# Residue replacements in a nanobody designed against a phosphoesterase

The target was a phosphoesterase from an Anaerolineae bacterium.

Target sequence: MAEEVAMLFGVVSDTHGYFQPGLRKLFKGVDHILHAGDIDSQSVMAALEEIAPVTAVHGNVDRGLLAARYPAWLDMEVEGHRLLLVHRGGRVLQAEPTLAAILRRICPDIVVYGHTHRAQAGWEGSIYSFNPGLGGRPRLGIRPSAGLLVVEPGRVEGTIHML

Starting nanobody sequence: QVQLVESGGGLVQAGGSLRLSCAASGRTDRIKRMGWFRQAPGKERDIVAAIYIYINARYYADSVKGRFTISRDNAKNTVYLQMNSLKPEDTAVYYCNADLLVTADSEDYESWGQGTQVTVSS

A model of the two together, with the target as the first chain:
């Protein structure tokens, strides 16, 4: 069989200092992990790095060294797509002014975000919007989740997985 | 272990340019991101620019965008910071930093150089 090169991301956010053990199985074999912020502990980053290389942005609860070490947002080129990683995202078509300014500057094809604790995956106009949900301990009425995101030339596909 | 050696700092007048270099040695296969931080007198150490190894991304602090350029020479395991249009507020000790992959037997997450002074006079 021909081996197609695609970028498979593990996507997690809002871990709030807790590493969900189910991530080891879910992220087995991913090429890279994206963390969309609210990390709260280096121990989470260390645990994720045992699985695959991690790229992260900081969120609103990340302070001190975490806020200094990780940017507030980061764009990257992946298989011909421009991916924006940002903590405070949301509805791209109704973006708040701060996000709207970033979107105008970066013009991404993919937005990976967190903050809301609500998992979301799908197209908003020409932008694929992906929030893996709450990646840490369960909260009232919110089951933890994470995502897998496949990026290849001409194709973006994400799935949400409950933990 | 990863070792980082900076060079290229010095004294320059405002509007001038400097080029910083950071050569990495040792377990350079563990490096996932290299970059530059700076610390001005009485301030915290802040990220300036970074270049990512495993994804196609570069980061720049807002205060240096358009003036500074980070680049990498893979053959030499060396990262450069080209600093143009320097301002007195760029005066700081500049530190090279490598963010490292975690291995099963390691808890080292990063490595630092010893720093190089950049002084921009008006």
């Amino acid at each position: 069989m021909a081996e197609e090169v695609a970028m498979l991301f593990g996507v997690v956010s809002d871990t709030h200092g807790y590493f969900q053990p189910g991530l080891r199985k879910l992220f087995k074999g991913v090429d890279h992990i994206l963390h969309a912020g609210d990390i709260d502990s280096q121990s989470v980053m260390a645990a994720l790095e045992e699985i695959a290389p991690v790229t992260a942005v900081h969120g609103n609860v990340d302070r001190g060294l975490l806020a200094a070490r990780y940017p507030a947002w980061l764009d990257m080129e992946v298989e011909g797509h421009r991916l924006l990683l940002v903590h405070r995202g949301g509805r791209v078509l109704q973006a708040e002014p701060t996000l709207a300014a970033i979107l105008r500057r970066i013009c991404p094809d993919i937005v990976v975000y967190g903050h809301t604790h609500r998992a979301q995956a799908g197209w908003e106009g020409s932008i694929y919007s992906f929030n893996p949900g709450l990646g840490g301990r369960p909260r009232l009425g919110i089951r933890p989740s994470a995502g897998l995101l496949v990026v290849e030339p001409g194709r973006v596909e994400g799935t949400i997985h409950m933990l | 272990q990863v070792q980082l050696v900076e060079s290229g700092g010095g004294l320059v007048q405002a509007g001038g340019s400097l080029r910083l270099s950071c050569a990495a040695s040792g377990r350079t296969d563990r490096i996932k991101r290299m970059g530059w931080f700076r610390q001005a007198p009485g301030k915290e150490r802040d990220i300036v620019a970074a270049i990512y190894i495993y994804i196609n991304a570069r980061y720049y602090a807002d205060s240096v965008k358009g003036r500074f350029t980070i680049s990498r020479d893979n053959a030499k395991n060396t990262v450069y910071l080209q600093m143009n249009s320097l301002k007195p507020e760029d005066t700081a000790v500049y530190y090279c930093n490598a963010d490292l992959l975690v291995t099963a037997d390691s808890e080292d997450y990063e490595s630092w150089g010893q720093g190089t002074q950049v002084t921009v006079s008006s």

All structures were predicted, and all binding outcomes were computed from them rather than measured.

## 1. Y52->D/Y109->M

In the starting binder (numbered sequentially, like the target), Y52 in CDR2 rested against target L74, and Y109 in CDR3 made a backbone hydrogen bond to target R69. Under Y52->D/Y109->M, predicted binding was far worse. No reliable pose emerged, possibly because aspartate put a charge beside a nonpolar residue, although either replacement could have been responsible.

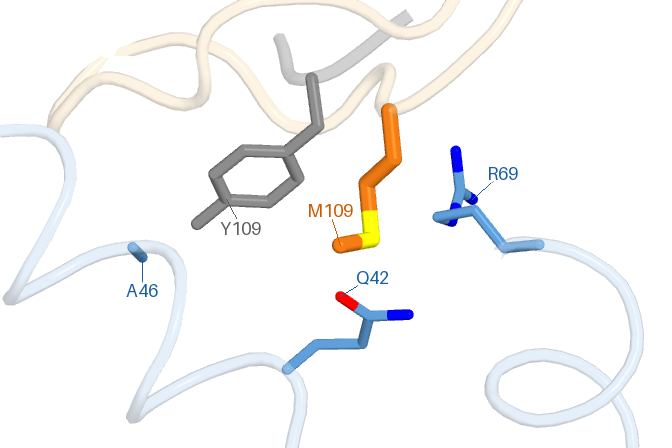
Y109->M near target Q42, A46 and R69, with the old side chain gray, the new one orange and target residues blue. Dashes in these pictures mark polar contacts in a single prediction; a bond that most other predictions lack is treated as absent in the text.

## 2. V102->A

Binder V102 in CDR3 lay against A46 on a target helix. After V102->A, the predicted affinity was higher, and this design became the parent sequence. A102 kept that contact and added a backbone hydrogen bond to target E49, suggesting that a smaller side chain let the loop approach more closely.

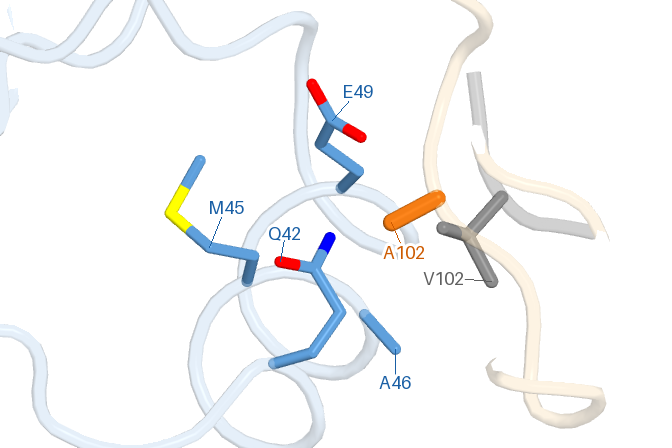
V102->A near target Q42, M45, A46 and E49, with the old binder overlaid on the new pose.

## 3. L100->V/A104->R

In CDR3, L100 grazed target E49 and R69, while A104 had no stable contact. Following L100->V/A104->R, the binder was predicted to bind about as strongly as before, and neither replacement was kept. V100 brushed target E49, and R104 formed a salt bridge against target E50. Competition from water may have limited that bridge's value.

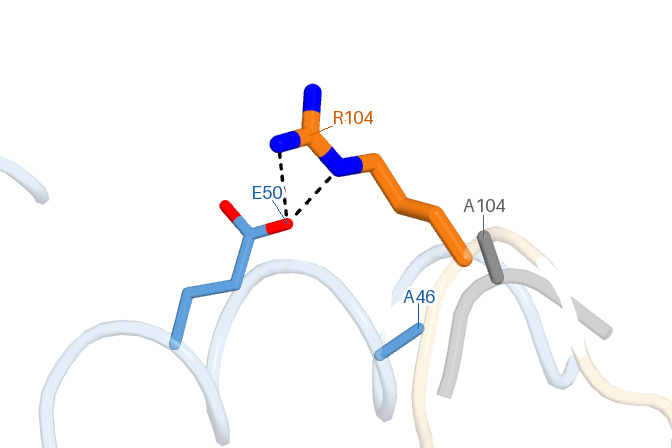
A104->R with target A46 and E50.

## 4. I55->E/L101->V

I55 in CDR2 nestled against target H32, T55 and M76, and L101 in CDR3 against target P53. When I55->E/L101->V was assessed, the modelled binder fell far short of the parent sequence. It could not be placed with confidence. Burying glutamate where isoleucine had fitted was a plausible cost, though it was not tested alone.

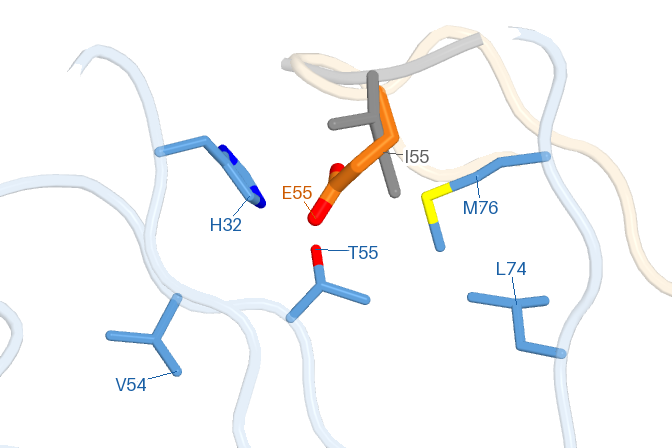
I55->E overlaid on the earlier pose, with target H32, V54, T55, L74 and M76.

## 5. L100->S

Binder L100 had only glancing contact with target E49 and R69. The binder bearing L100->S was predicted to perform like the parent sequence, which was retained. S100 skimmed target E49, binder Y109 lost its hydrogen bond to target R69, and binder R33 came near that like-charged arginine. The leucine side chain apparently contributed little.

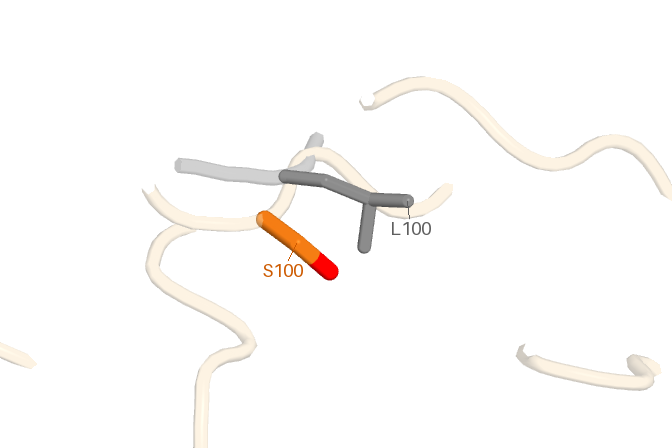
L100->S, with no target residue near enough to draw.

## 6. Y52->L/Y54->F

The CDR2 tyrosines Y52 and Y54 contacted target L74 and P53, respectively. Under Y52->L/Y54->F, computed binding was worse. F54 still met target P53, but the pose shifted and L52 lay against target H32. Binder I55 left target T55 and M76 for M7, F9 and D31, and binder R33 lost its hydrogen bond to target R69. One or both tyrosines probably helped hold CDR2 in register.

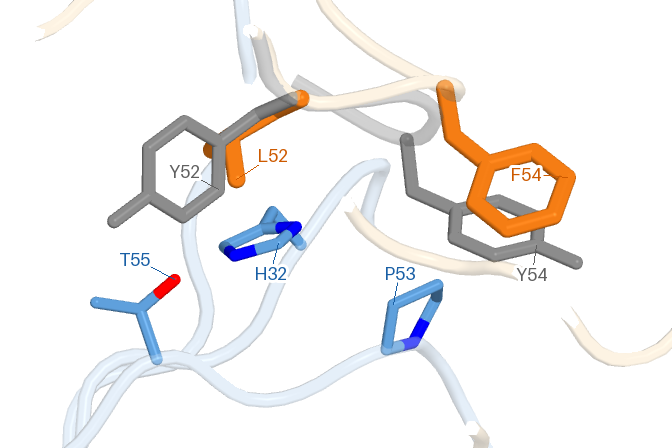
Y52->L/Y54->F near target H32, P53 and T55, with the old binder overlaid on the new pose.

## 7. I55->L/A104->V

Binder I55 sat on the target strand residues H32, T55 and M76, whereas binder A104 lacked a steady partner. After I55->L/A104->V, the predicted affinity was much lower. L55 kept those contacts and added target F9, V104 grazed target A46 and E50, and binder D62 gained a salt bridge to target R105. However, binder N56 lost its packing and backbone pairing with target E77, and binder A57 left target L74. Leucine's different branching may have displaced these neighbors, though V104 could have contributed.

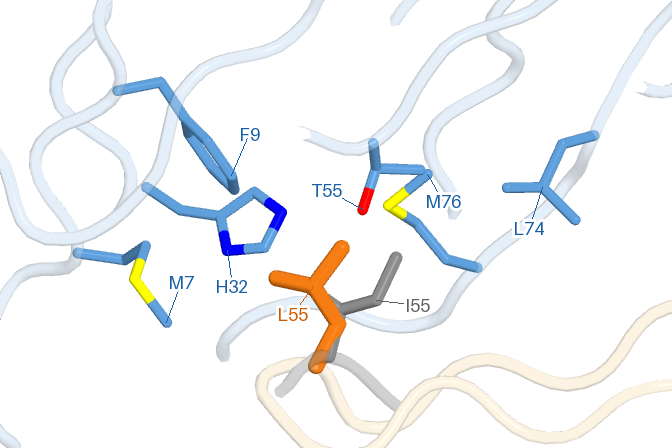
I55->L with target M7, F9, H32, T55, L74 and M76.

## 8. T103->E

T103 in CDR3 only just reached target A46. Following T103->E, the binder was expected to bind about as strongly as before, and the parent sequence stood. E103 made the same marginal contact, suggesting that its charge could remain in water.

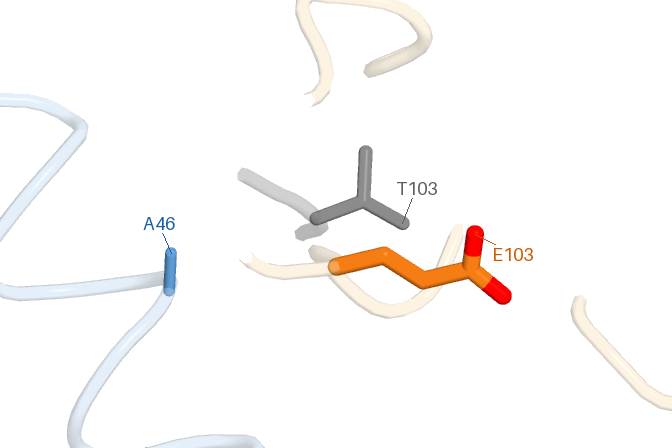
T103->E with target A46.

## 9. R33->D/Y52->E

R33 in CDR1 hydrogen-bonded to the backbone of target R69, and binder Y52 leaned on target L74. On assessment of R33->D/Y52->E, the binder was predicted to underperform the parent sequence by a wide margin. No dependable pose was found. Aspartate cannot replace arginine as a hydrogen-bond donor, and glutamate suits a nonpolar contact poorly, so either could explain the loss.

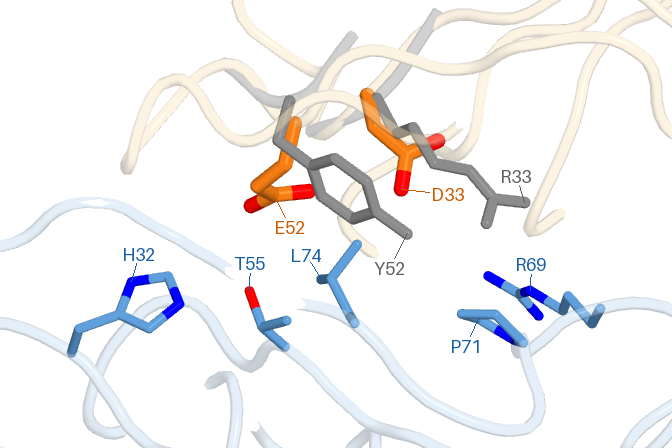
R33->D/Y52->E overlaid on the earlier pose, with target H32, T55, R69, P71 and L74.

## 10. K32->W

K32 in CDR1 formed a salt bridge against target E49 and a hydrogen bond to the backbone of target V54, while lying near the like-charged target R69. The binder bearing K32->W greatly underperformed the parent sequence in the prediction. Its placement became uncertain, probably because tryptophan was too bulky for this partly polar site.

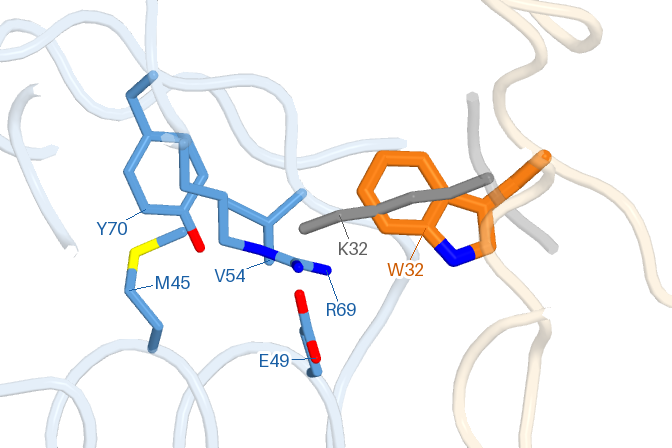
K32->W with target M45, E49, V54, R69 and Y70.

## 11. K32->H/L101->M

Binder K32 engaged target E49 and V54, close to R69, and binder L101 rested on target P53. Under K32->H/L101->M, predicted binding was better, and both replacements entered the parent sequence. Binder H32 hydrogen-bonded to target E49 and fitted against E49, P53 and V54, while M101 kept the P53 contact. Binder F37 now met target R69, although binder R33 neared that charge and binder Y109 lost its bond to it. Binder A102 traded target A46 and E49 for E50. A compact polar ring may have suited the site, but methionine's share of the gain was not isolated.

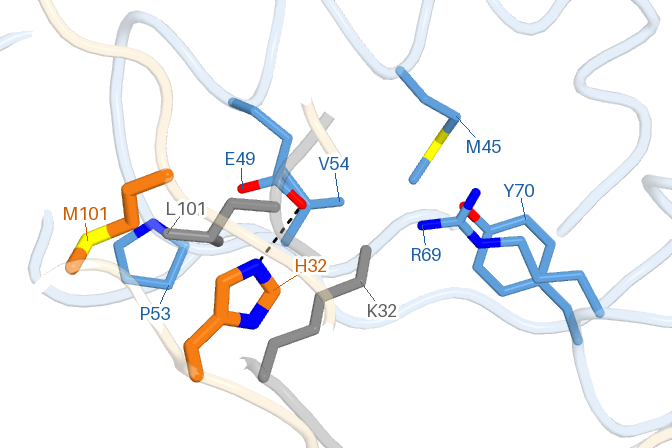
K32->H/L101->M with target M45, E49, P53, V54, R69 and Y70.

## 12. R33->N/L100->P

Binder R33 bonded to the backbone of target R69 despite their like charges, and binder L100 grazed target E49. After R33->N/L100->P, the computed affinity was far lower. No convincing pose remained. Asparagine may have been too short to make the bond, or proline may have distorted CDR3 where valine and serine had been tolerated.

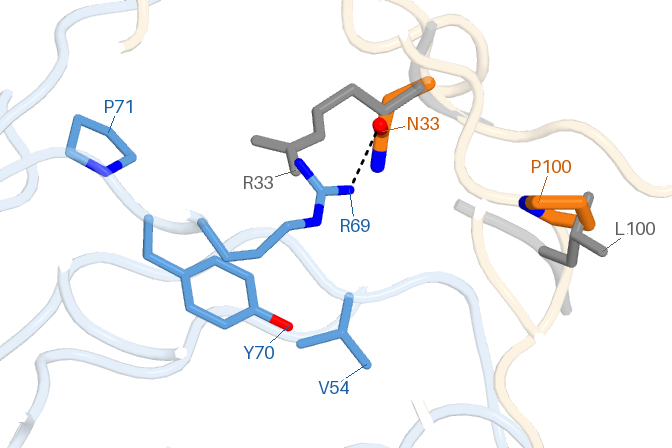
R33->N/L100->P with target V54, R69, Y70 and P71.

## 13. R33->T/M101->P

Binder R33 held the backbone of target R69, and binder M101 lay on target P53. Following R33->T/M101->P, the binder was predicted to bind much more weakly. Its position was unresolved, perhaps through threonine's short reach, proline's constraint on the loop, or both.

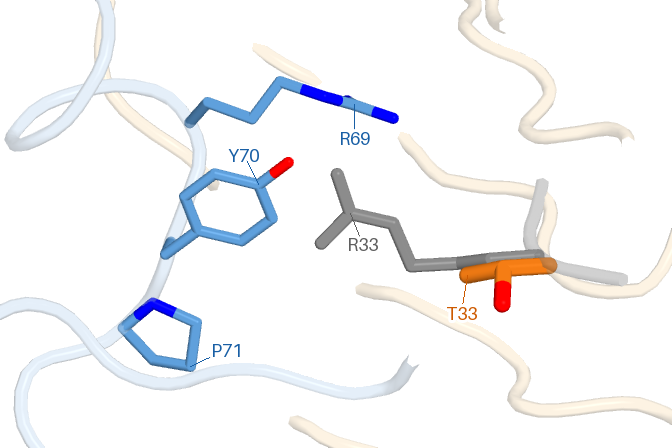
R33->T with target R69, Y70 and P71.

## 14. Y59->Q

Y59 in CDR2 lay against P71 in a target loop. When Y59->Q was assessed, the modelled binder underperformed the parent sequence. Q59 still touched target P71, so the contacts alone did not explain the decline. An aromatic face may have matched the proline ring better than a flexible amide did.

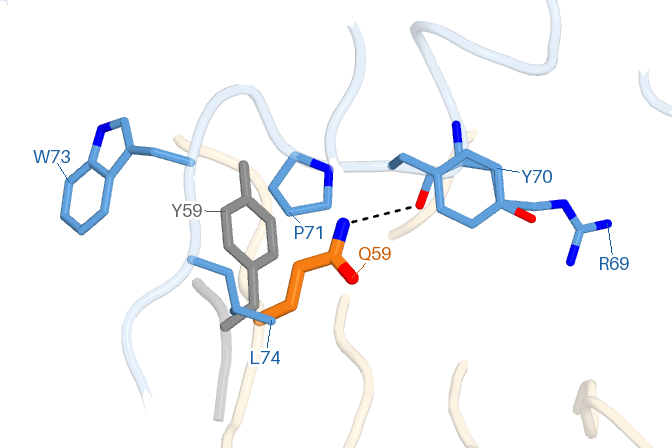
Y59->Q with target R69, Y70, P71, W73 and L74.

## 15. R33->A/Y59->P

Binder R33 and Y59 engaged the target's R69 backbone and P71, respectively. The binder bearing R33->A/Y59->P was predicted to perform far below the parent sequence. It had no well-defined pose. Alanine offered no side-chain hydrogen bond, and proline may have disturbed the local backbone, but their effects were not separated.

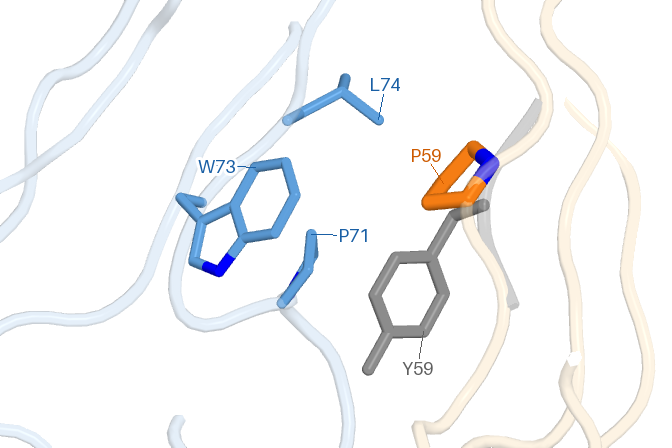
Y59->P overlaid on the earlier pose, with target P71, W73 and L74.

## 16. M101->K/E110->Q

In CDR3, M101 contacted target P53, and E110 lay against target R69 in a salt bridge. Under M101->K/E110->Q, predicted binding was much worse. K101 met target E49 instead, and Q110 had no lasting contact. Binder H32 lost its packing against target E49, and binder N56 lost its packing and backbone bond with target E77. Releasing either CDR3 contact may thus have unsettled the other loops.

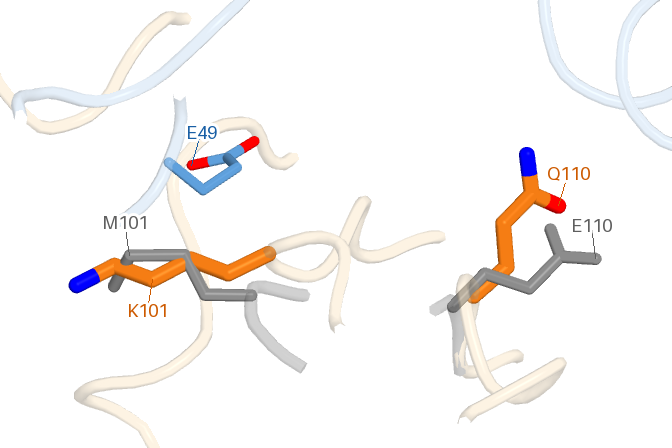
M101->K/E110->Q near target E49, with the old binder overlaid on the new pose.

## 17. D99->L/L100->T

In CDR3, D99 formed a salt bridge with target R69, and L100 brushed target E49. After D99->L/L100->T, the predicted affinity was higher, and this design became the parent sequence. L99 and T100 only grazed target Y70 and E49, respectively. Binder M101, A102 and Y109, however, gained packing against target A52, E49 and M45, in that order, and binder R33 no longer lay near the charge of target R69. The benefit seemed indirect, perhaps a resettling of CDR3, and could not be assigned to either replacement.

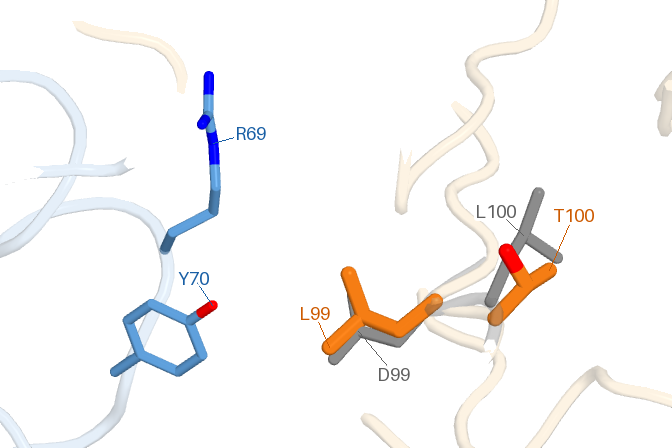
D99->L/L100->T with target R69 and Y70.

## 18. S106->N

S106 in CDR3 had no persistent contact with the target. Following S106->N, the binder was predicted to bind about as strongly as before, and the replacement was not kept. N106 also found no steady partner, which probably explained the lack of effect.

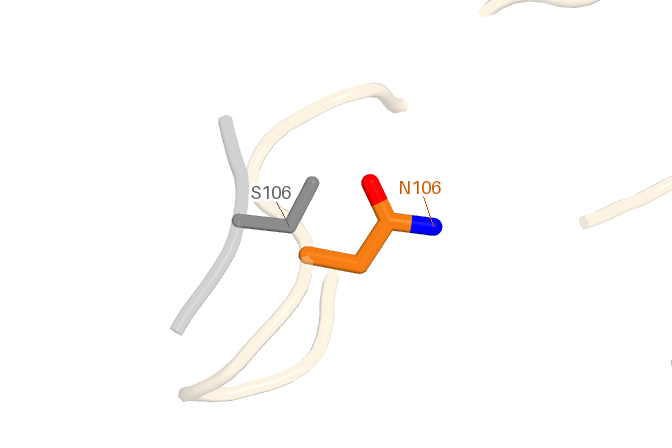
S106->N, with no target residue near enough to draw.

## What the predictions favored

Design 17 was the best overall, with far better predicted binding than the starting nanobody and a confidently modelled interface. It carried K32->H/D99->L/L100->T/L101->M/V102->A.

Final sequence: QVQLVESGGGLVQAGGSLRLSCAASGRTDRIHRMGWFRQAPGKERDIVAAIYIYINARYYADSVKGRFTISRDNAKNTVYLQMNSLKPEDTAVYYCNALTMATADSEDYESWGQGTQVTVSS

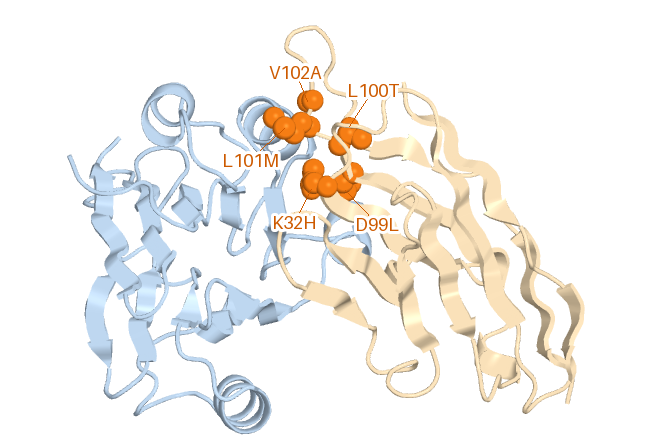
The final complex, with the target pale blue, the binder pale orange and side chains that differ from the start as orange spheres.

The predictions favored leaving CDR2 intact. That meant tyrosines at binder positions 52, 54 and 59 against target L74, P53 and P71, isoleucine at 55 against target H32, T55 and M76, and backbone pairing between binder N56 and target E77. In CDR1, they favored a polar side chain at 32 able to bond to target E49, with histidine in the best design, and arginine at 33 to reach the backbone of target R69. Every design lacking binder R33 lost a reliable pose, although this position, like 52, 54 and 55, was never changed alone.

In CDR3, the favored combination was a flexible nonpolar methionine at 101 over target A52 and P53, a small residue at 102 beside target E49, Y109 along target M45, A46 and E49, and E110 paired with target R69. The salt bridge from binder D99 was dispensable, and positions 100, 103, 104 and 106 accepted some polar replacements.

The predictions argued against tryptophan at binder position 32 and glutamine at 59. With the caution due to paired replacements, they also disfavored acidic residues at 33, 52 or 55, proline at 59, 100 or 101, and lysine at 101 together with loss of the charge at 110.